The starting design is an 86-residue helical minibinder modelled against the 30S ribosomal protein S16 of Streptococcus. Its first and third helices lie against the target, with a small contribution from the second.

Target sequence: MIEIIYLNESKQEKLLTFPDFSELERAQHSCDISTPDYLKIVSLTINGQKIDYQGNYGDLYFFLLKEKHTFF

Starting binder sequence: SEEVREITKMFKKKLARMKRKARKLRGRNQREAEGGIRDYEKVLEEFKGAKSYAEGMRLFRKLRRMWRRTAKLIVRRHREELRASN

The two are predicted to dock like this:
């Protein structure tokens, strides 16, 4: 379970979840652009473990691929 | 690196989709879309050769920005052409 809390443009916290890395990856390969890249991630949790990620939504996939063996 | 290869695969898939949609545009609209696609292709080649995490991340951000911009442009031009044909 990957749980992502981001701030939308109105500074409201929104939750985005994926069952596993494969589903997050599938979303990145899609044409879905509904979540803007510049939105700040305020919380990232992988299988119940909170990860110190200080970045935007758009950078997340690159970060997770680099750290794939660490978290998955 | 593995992450560069996987992300390159993703961006190539987006590129192919943009090219397919751009071919359906007419005249100046098609040329405009193809210009954005060519610029994206150049940066993608640079990304393939990224030598550090920082360089890779910088080029990744640039490619995502270029993709979102060019894809939105193509959709907008298609809608304009559809309206003009009615």
């Amino acid at each position: 379970m990957i749980e992502i809390i981001y701030l939308n443009e109105s500074k409201q916290e929104k939750l985005l979840t994926f069952p596993d890395f494969s589903e997050l990856e599938r979303a990145q390969h899609s044409c879905d652009i509904s979540t803007p890249d510049y939105l700040k991630i305020v919380s990232l949790t992988i299988n119940g473990q909170k990860i110190d990620y200080q970045g935007n939504y758009g950078d997340l996939y690159f970060f997770l691929l680099k750290e794939k063996h660490t978290f998955f | 690196s593995e992450e560069v290869r996987e992300i390159t695969k993703m961006f190539k898939k987006k590129l192919a989709r943009m090219k397919r949609k751009a071919r359906k545009l007419r005249g100046r609209n098609q040329r405009e879309a193809e210009g954005g696609i060519r610029d994206y292709e150049k940066v993608l080649e640079e990304f393939k050769g990224a030598k550090s995490y920082a360089e890779g991340m910088r080029l990744f951000r640039k490619l995502r920005r270029m993709w979102r911009r060019t894809a939105k442009l193509i959709v907008r031009r298609h809608r304009e052409e559809l309206r003009a044909s009615n």

The binder surrounds the target's F62 with I7 from helix 1, F47 from helix 2, and Y53, M57 and F60 from helix 3. Further along helix 1, M10 rests against target Q28, H29 and Y61. Helix 3 presents three arginines to acidic groups: R61 pairs with target D59, while R64 and R68 pair with target D37. Binder R17, W67 and K72 meet the target loop that carries C31 and I33.

All structures and effects described here come from computation, and none has been measured experimentally. Each variant is made from the working design, meaning the best design so far, and is compared with it.

## Variant 1: K13I+W67R

K13I+W67R is expected to reduce affinity. In the starting binder, K13 on helix 1 only grazes target H29, whereas W67 on helix 3 lies against target C31 and I33. The variant cannot be placed reliably on the target. Trading an aromatic ring for a charged group beside two nonpolar residues is a plausible cause, but the effects of the two mutations cannot be separated.

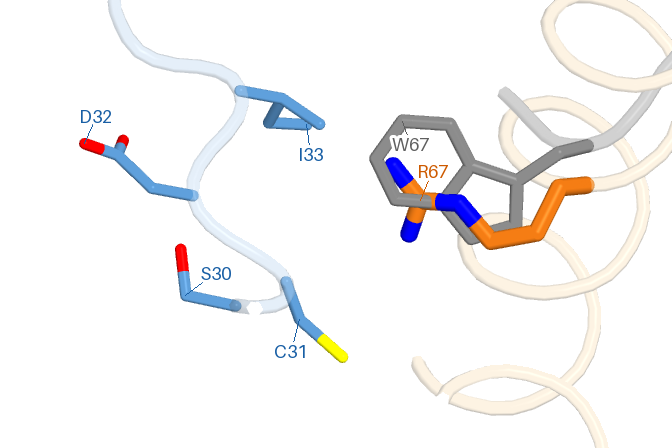
W67R is shown beside target S30, C31, D32 and I33, with the old side chain in gray, the new one in orange and the target's residues in blue. In every panel, a dashed line is a polar contact in that particular model; some don't hold up in repeat predictions, and the text doesn't count them.

## Variant 2: R61F

On helix 3, R61F is expected to hurt binding. The arginine lies against target D59 and forms a salt bridge with it. Phenylalanine offers that carboxylate neither a positive charge nor a hydrogen bond donor, which may explain why no dependable model of the complex emerges.

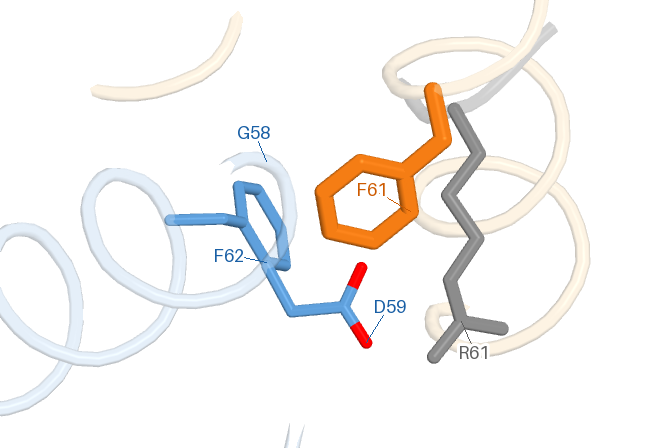
R61F is shown with target G58, D59 and F62.

## Variant 3: E6Q+R61L

The pair E6Q+R61L is expected to reduce affinity. Binder E6 touches target L65 and sits near the like charge of target E25, so a neutral glutamine could in principle ease repulsion. Leucine at binder position 61, however, cannot keep the salt bridge to target D59. The binding geometry becomes uncertain. Both variants that remove R61 fare worse, which suggests that its charge matters, although E6Q may contribute here.

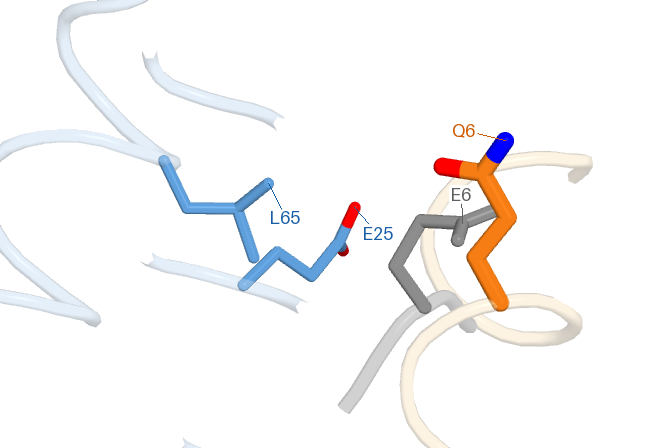
E6Q appears next to target E25 and L65.

## Variant 4: R64S

With R64S, the expected effect is reduced affinity. From helix 3, R64 reaches three parts of the target, making a salt bridge to D37 and hydrogen bonds to Q28 and the backbone of G58. Serine is uncharged and probably too short to span these partners, and the prediction settles on no clear arrangement. The starting sequence remains the working design.

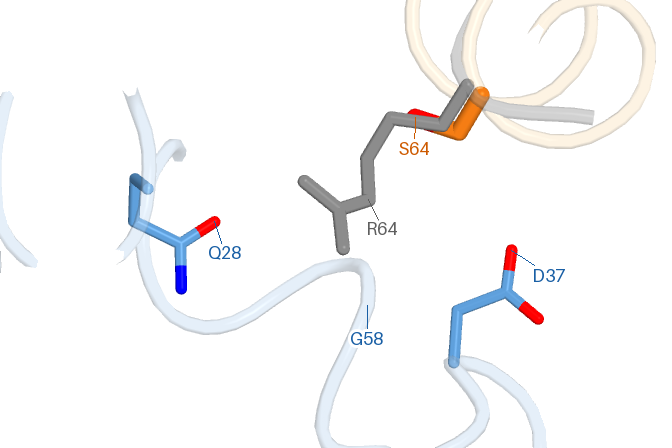
R64S is drawn among target Q28, D37 and G58.

## Variant 5: F60N

F60N, also on helix 3, is expected to enhance affinity greatly. Asparagine lies against target F62, as the phenylalanine did. The new contacts appear on helix 1, where binder E2 forms a salt bridge with target K68 and binder K13 a hydrogen bond with target H29. One interpretation is that a smaller residue in the cluster around target F62 lets the whole binder settle more favorably. F60N is carried forward into the working design.

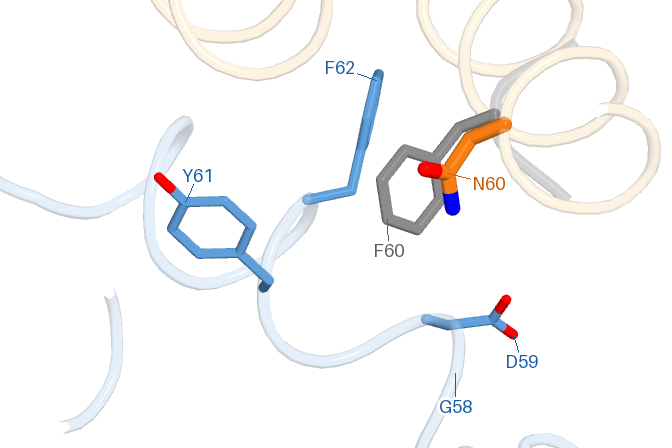
F60N is shown with target G58, D59, Y61 and F62.

## Variant 6: R64P

R64P is expected to hurt binding severely. In the new working design, R64 still hydrogen bonds to target Q28, pairs with target D37 and touches target G58. Proline can supply neither polar interaction, and its lack of a backbone NH may also distort helix 3. The variant yields no trustworthy bound structure.

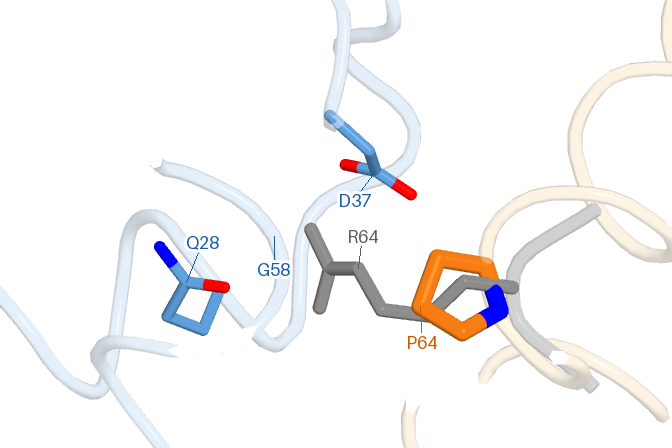
R64P is overlaid on the working design's pose, near target Q28, D37 and G58.

## Variant 7: E3K+R64M

Together, E3K+R64M are expected to reduce affinity sharply. E3 on helix 1 lies against target F62, L65 and K66, so a lysine there would bring two positive groups close together. Methionine keeps much of the length of binder R64 but lacks its charge and hydrogen bond donors. Either change could be responsible, and the modelled complex is too uncertain to show new contacts.

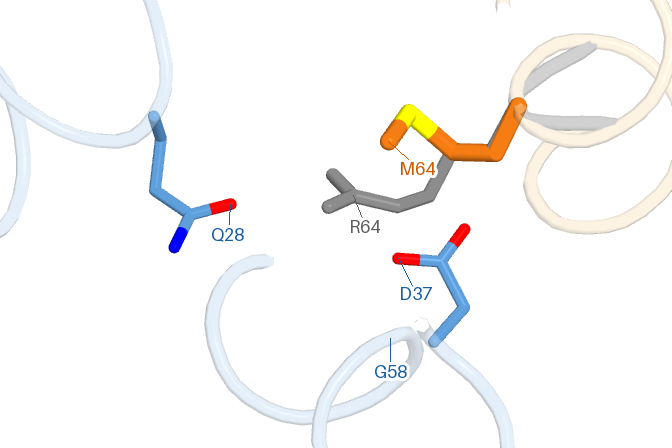
R64M is superimposed on the working design's pose, with target Q28, D37 and G58.

## Variant 8: F47Y

F47Y adds one hydroxyl group on helix 2 and is expected to hurt binding greatly. Phenylalanine rests against target F62, but tyrosine scarcely reaches it. Elsewhere, binder E2 loses its salt bridge to target K68, and binder E3 and R61 lose their packing against target F62 and D59, respectively. The hydroxyl may fit poorly in this nonpolar cluster and shift the binder as a result.

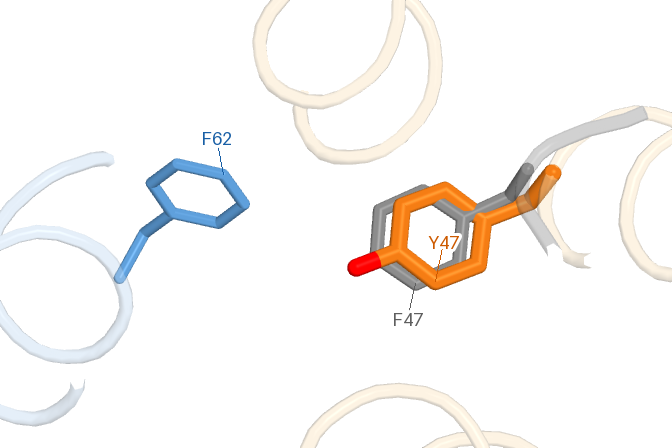
F47Y is shown beside target F62.

## Variant 9: K13R

K13R is expected to leave affinity essentially unchanged. Lysine and arginine both lie against target H29 and hydrogen bond to it, so either long donor side chain seems to serve at this helix 1 position. The working design keeps K13.

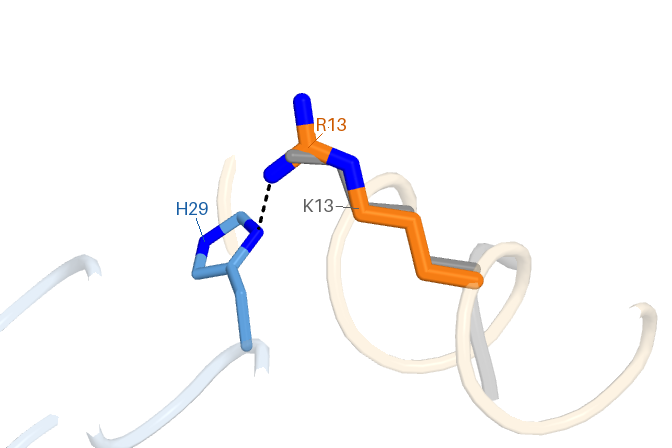
K13R appears alongside target H29.

## Variant 10: R68E

The charge reversal R68E is expected neither to help nor to hurt appreciably. Binder R68 hydrogen bonds to the backbone of target I33 and T35, touches target I33 and D37, and forms a salt bridge with the latter. Glutamate retains only the packing against I33. The contacts do not explain why so much can be lost at no apparent cost. The mutation is not adopted.

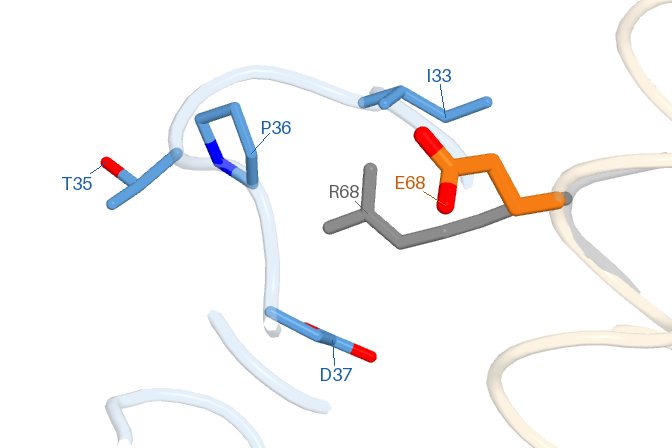
R68E is shown against target I33, T35, P36 and D37.

## Variant 11: R68Y

At the same position, R68Y is expected to reduce affinity. Like glutamate, tyrosine keeps only the contact with target I33. Because glutamate is tolerated, the missing salt bridge and hydrogen bonds cannot be the whole explanation. A broad, rigid ring may suit this target loop less well than a flexible chain.

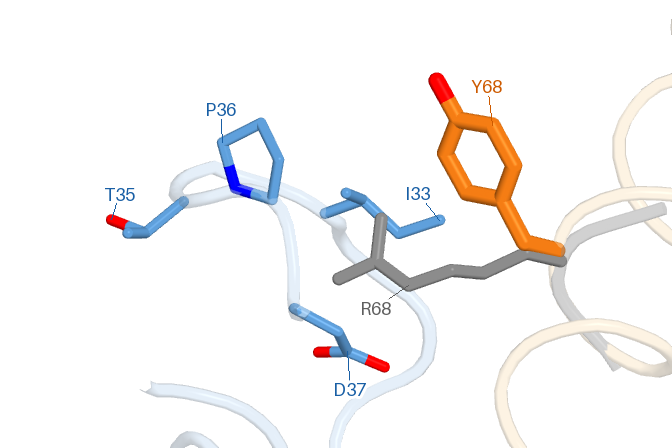
R68Y is drawn with target I33, T35, P36 and D37.

## Variant 12: R64K

R64K preserves the positive charge and is expected to reduce affinity greatly. Lysine reproduces the contacts with target Q28, D37 and G58, and even adds a hydrogen bond to the G58 backbone. Elsewhere, the salt bridge between binder E2 and target K68 disappears. The local contacts do not account for so large an effect. Since every replacement of R64 has fared poorly, the site may depend on the reach and flat shape of arginine's guanidinium group.

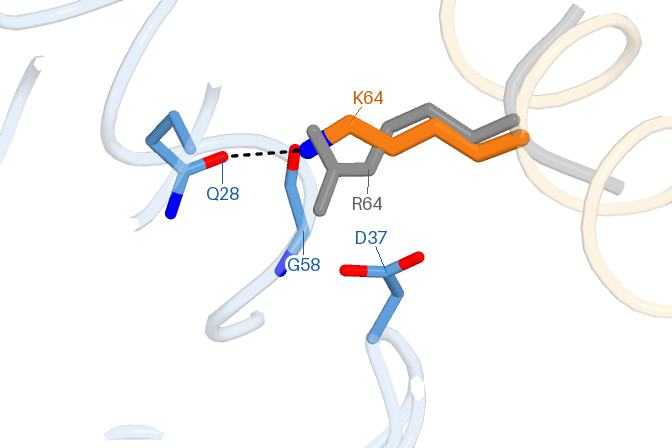
R64K is shown among target Q28, D37 and G58.

## Variant 13: E3K+R68M

E3K+R68M is expected to hurt binding badly. Lysine at binder position 3 would again face target K66, while methionine cannot make the polar contacts of binder R68 with target I33, T35 and D37. No reliable placement is found. Both variants containing E3K do very poorly, which casts suspicion on that mutation, but neither tests it alone.

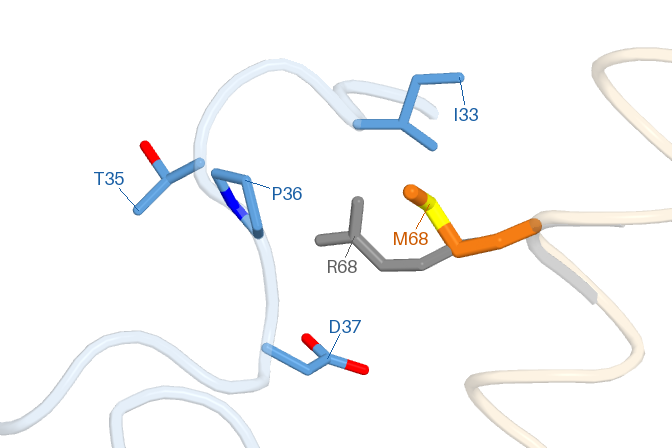
R68M is laid onto the working design's pose, beside target I33, T35, P36 and D37.

## Variant 14: M10R

For M10R, a large reduction in affinity is expected. Methionine extends from helix 1 to nestle against target Q28, H29 and Y61. Arginine would put a larger, charged group into that space, probably at the cost of shedding water without gaining an acidic partner. Its actual contacts are unknown because the complex cannot be modelled with confidence.

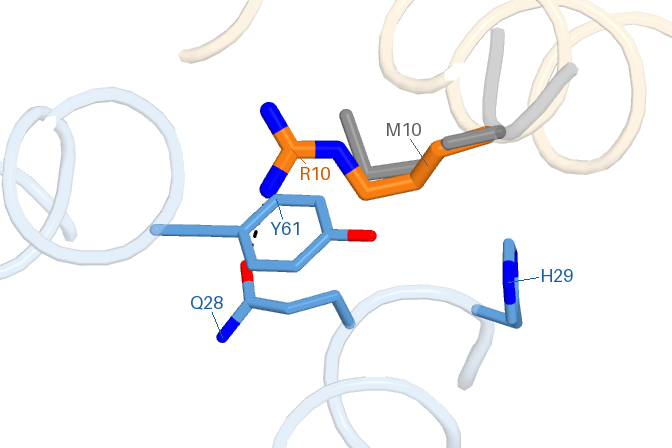
M10R is overlaid on the working design's pose, with target Q28, H29 and Y61.

## Variant 15: R68K

R68K is expected to help binding. Lysine keeps the hydrogen bonds to the backbone of target I33 and T35 and the salt bridge to target D37, and it adds a hydrogen bond to the T35 side chain. Nearby, binder W67 gains contact with target D32. A compact amino group on a flexible chain may fit the loop's oxygen atoms especially well. The same exchange is predicted to be very costly at position 64, so whether a mutation is conservative depends on its site. R68K joins F60N in the working design.

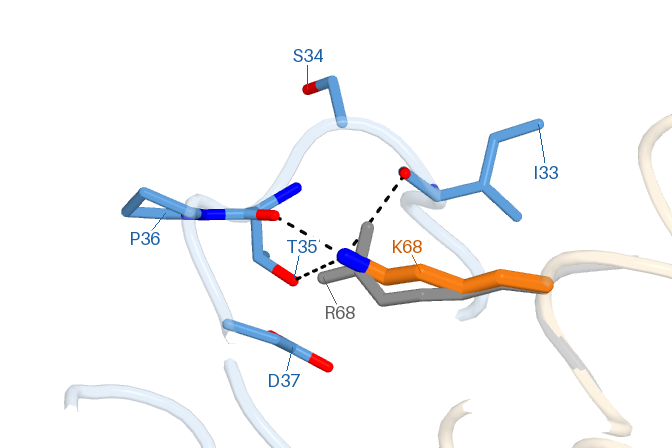
R68K is shown with target I33, S34, T35, P36 and D37.

## Variant 16: M57K

M57K, on helix 3, is expected to reduce affinity. Both side chains lie against target D59 and F62, so the contacts alone give no reason for the difference. Lysine gains no salt bridge with D59, and its charge may be less welcome than methionine's thioether beside the aromatic ring. M57 is retained.

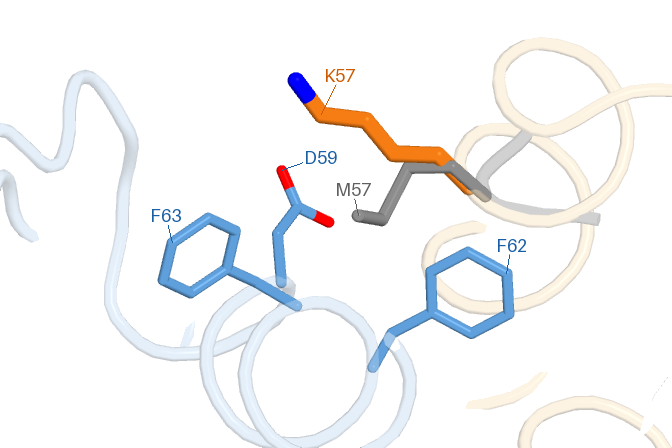
M57K appears near target D59, F62 and F63.

## Variant 17: I7A+R17W

On helix 1, I7A+R17W is expected to enhance affinity. Binder I7 touches target Y61, F62 and L65, whereas alanine touches only F62. Tryptophan at position 17 rests on target C31, as arginine did. Binder V4 gains contact with target F62, and binder A71 with target I33. Meanwhile, binder W67 loses contact with target D32, and binder K68 gives up its packing against target I33 and its salt bridge to target D37.

The smaller alanine may let helix 1 approach more closely, or tryptophan may cover the cysteine better, but neither mutation can be credited alone. Both are carried forward.

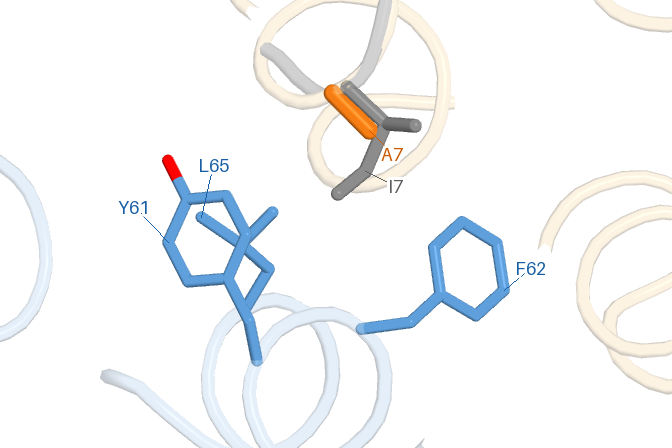
I7A is shown with target Y61, F62 and L65.

## The final design and the target's preferences

The best design overall is I7A+R17W+F60N+R68K. Its interface is modelled with confidence, and its predicted binding is far better than that of the start.

Final binder sequence: SEEVREATKMFKKKLAWMKRKARKLRGRNQREAEGGIRDYEKVLEEFKGAKSYAEGMRLNRKLRRMWKRTAKLIVRRHREELRASN

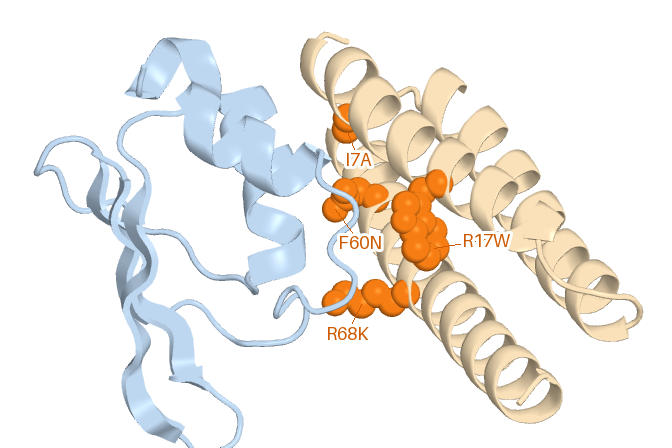
The whole final complex is shown with the target in pale blue, the binder in pale orange and the side chains that differ from the start as orange spheres.

The predictions favor a close but uncrowded, mostly nonpolar fit around target F62. On the binder, that means phenylalanine over tyrosine at 47, methionine over lysine at 57, and asparagine over phenylalanine at 60. In the final model, N60 also hydrogen bonds to the backbone of target G58. Along helix 1, methionine is preferred to arginine at 10, and alanine at 7 is favored in combination with tryptophan at 17.

Among the binder's polar positions, the clearest predicted requirement is arginine at 64, linking target Q28, D37 and G58; even lysine does not substitute. Arginine is also favored at 61, opposite target D59. Binder position 68 does best with lysine, tolerates glutamate and disfavors tyrosine, while position 13 accepts lysine or arginine. Lysine at 3 and arginine in place of W67 also appear best avoided, although the evidence for each comes only from paired mutations.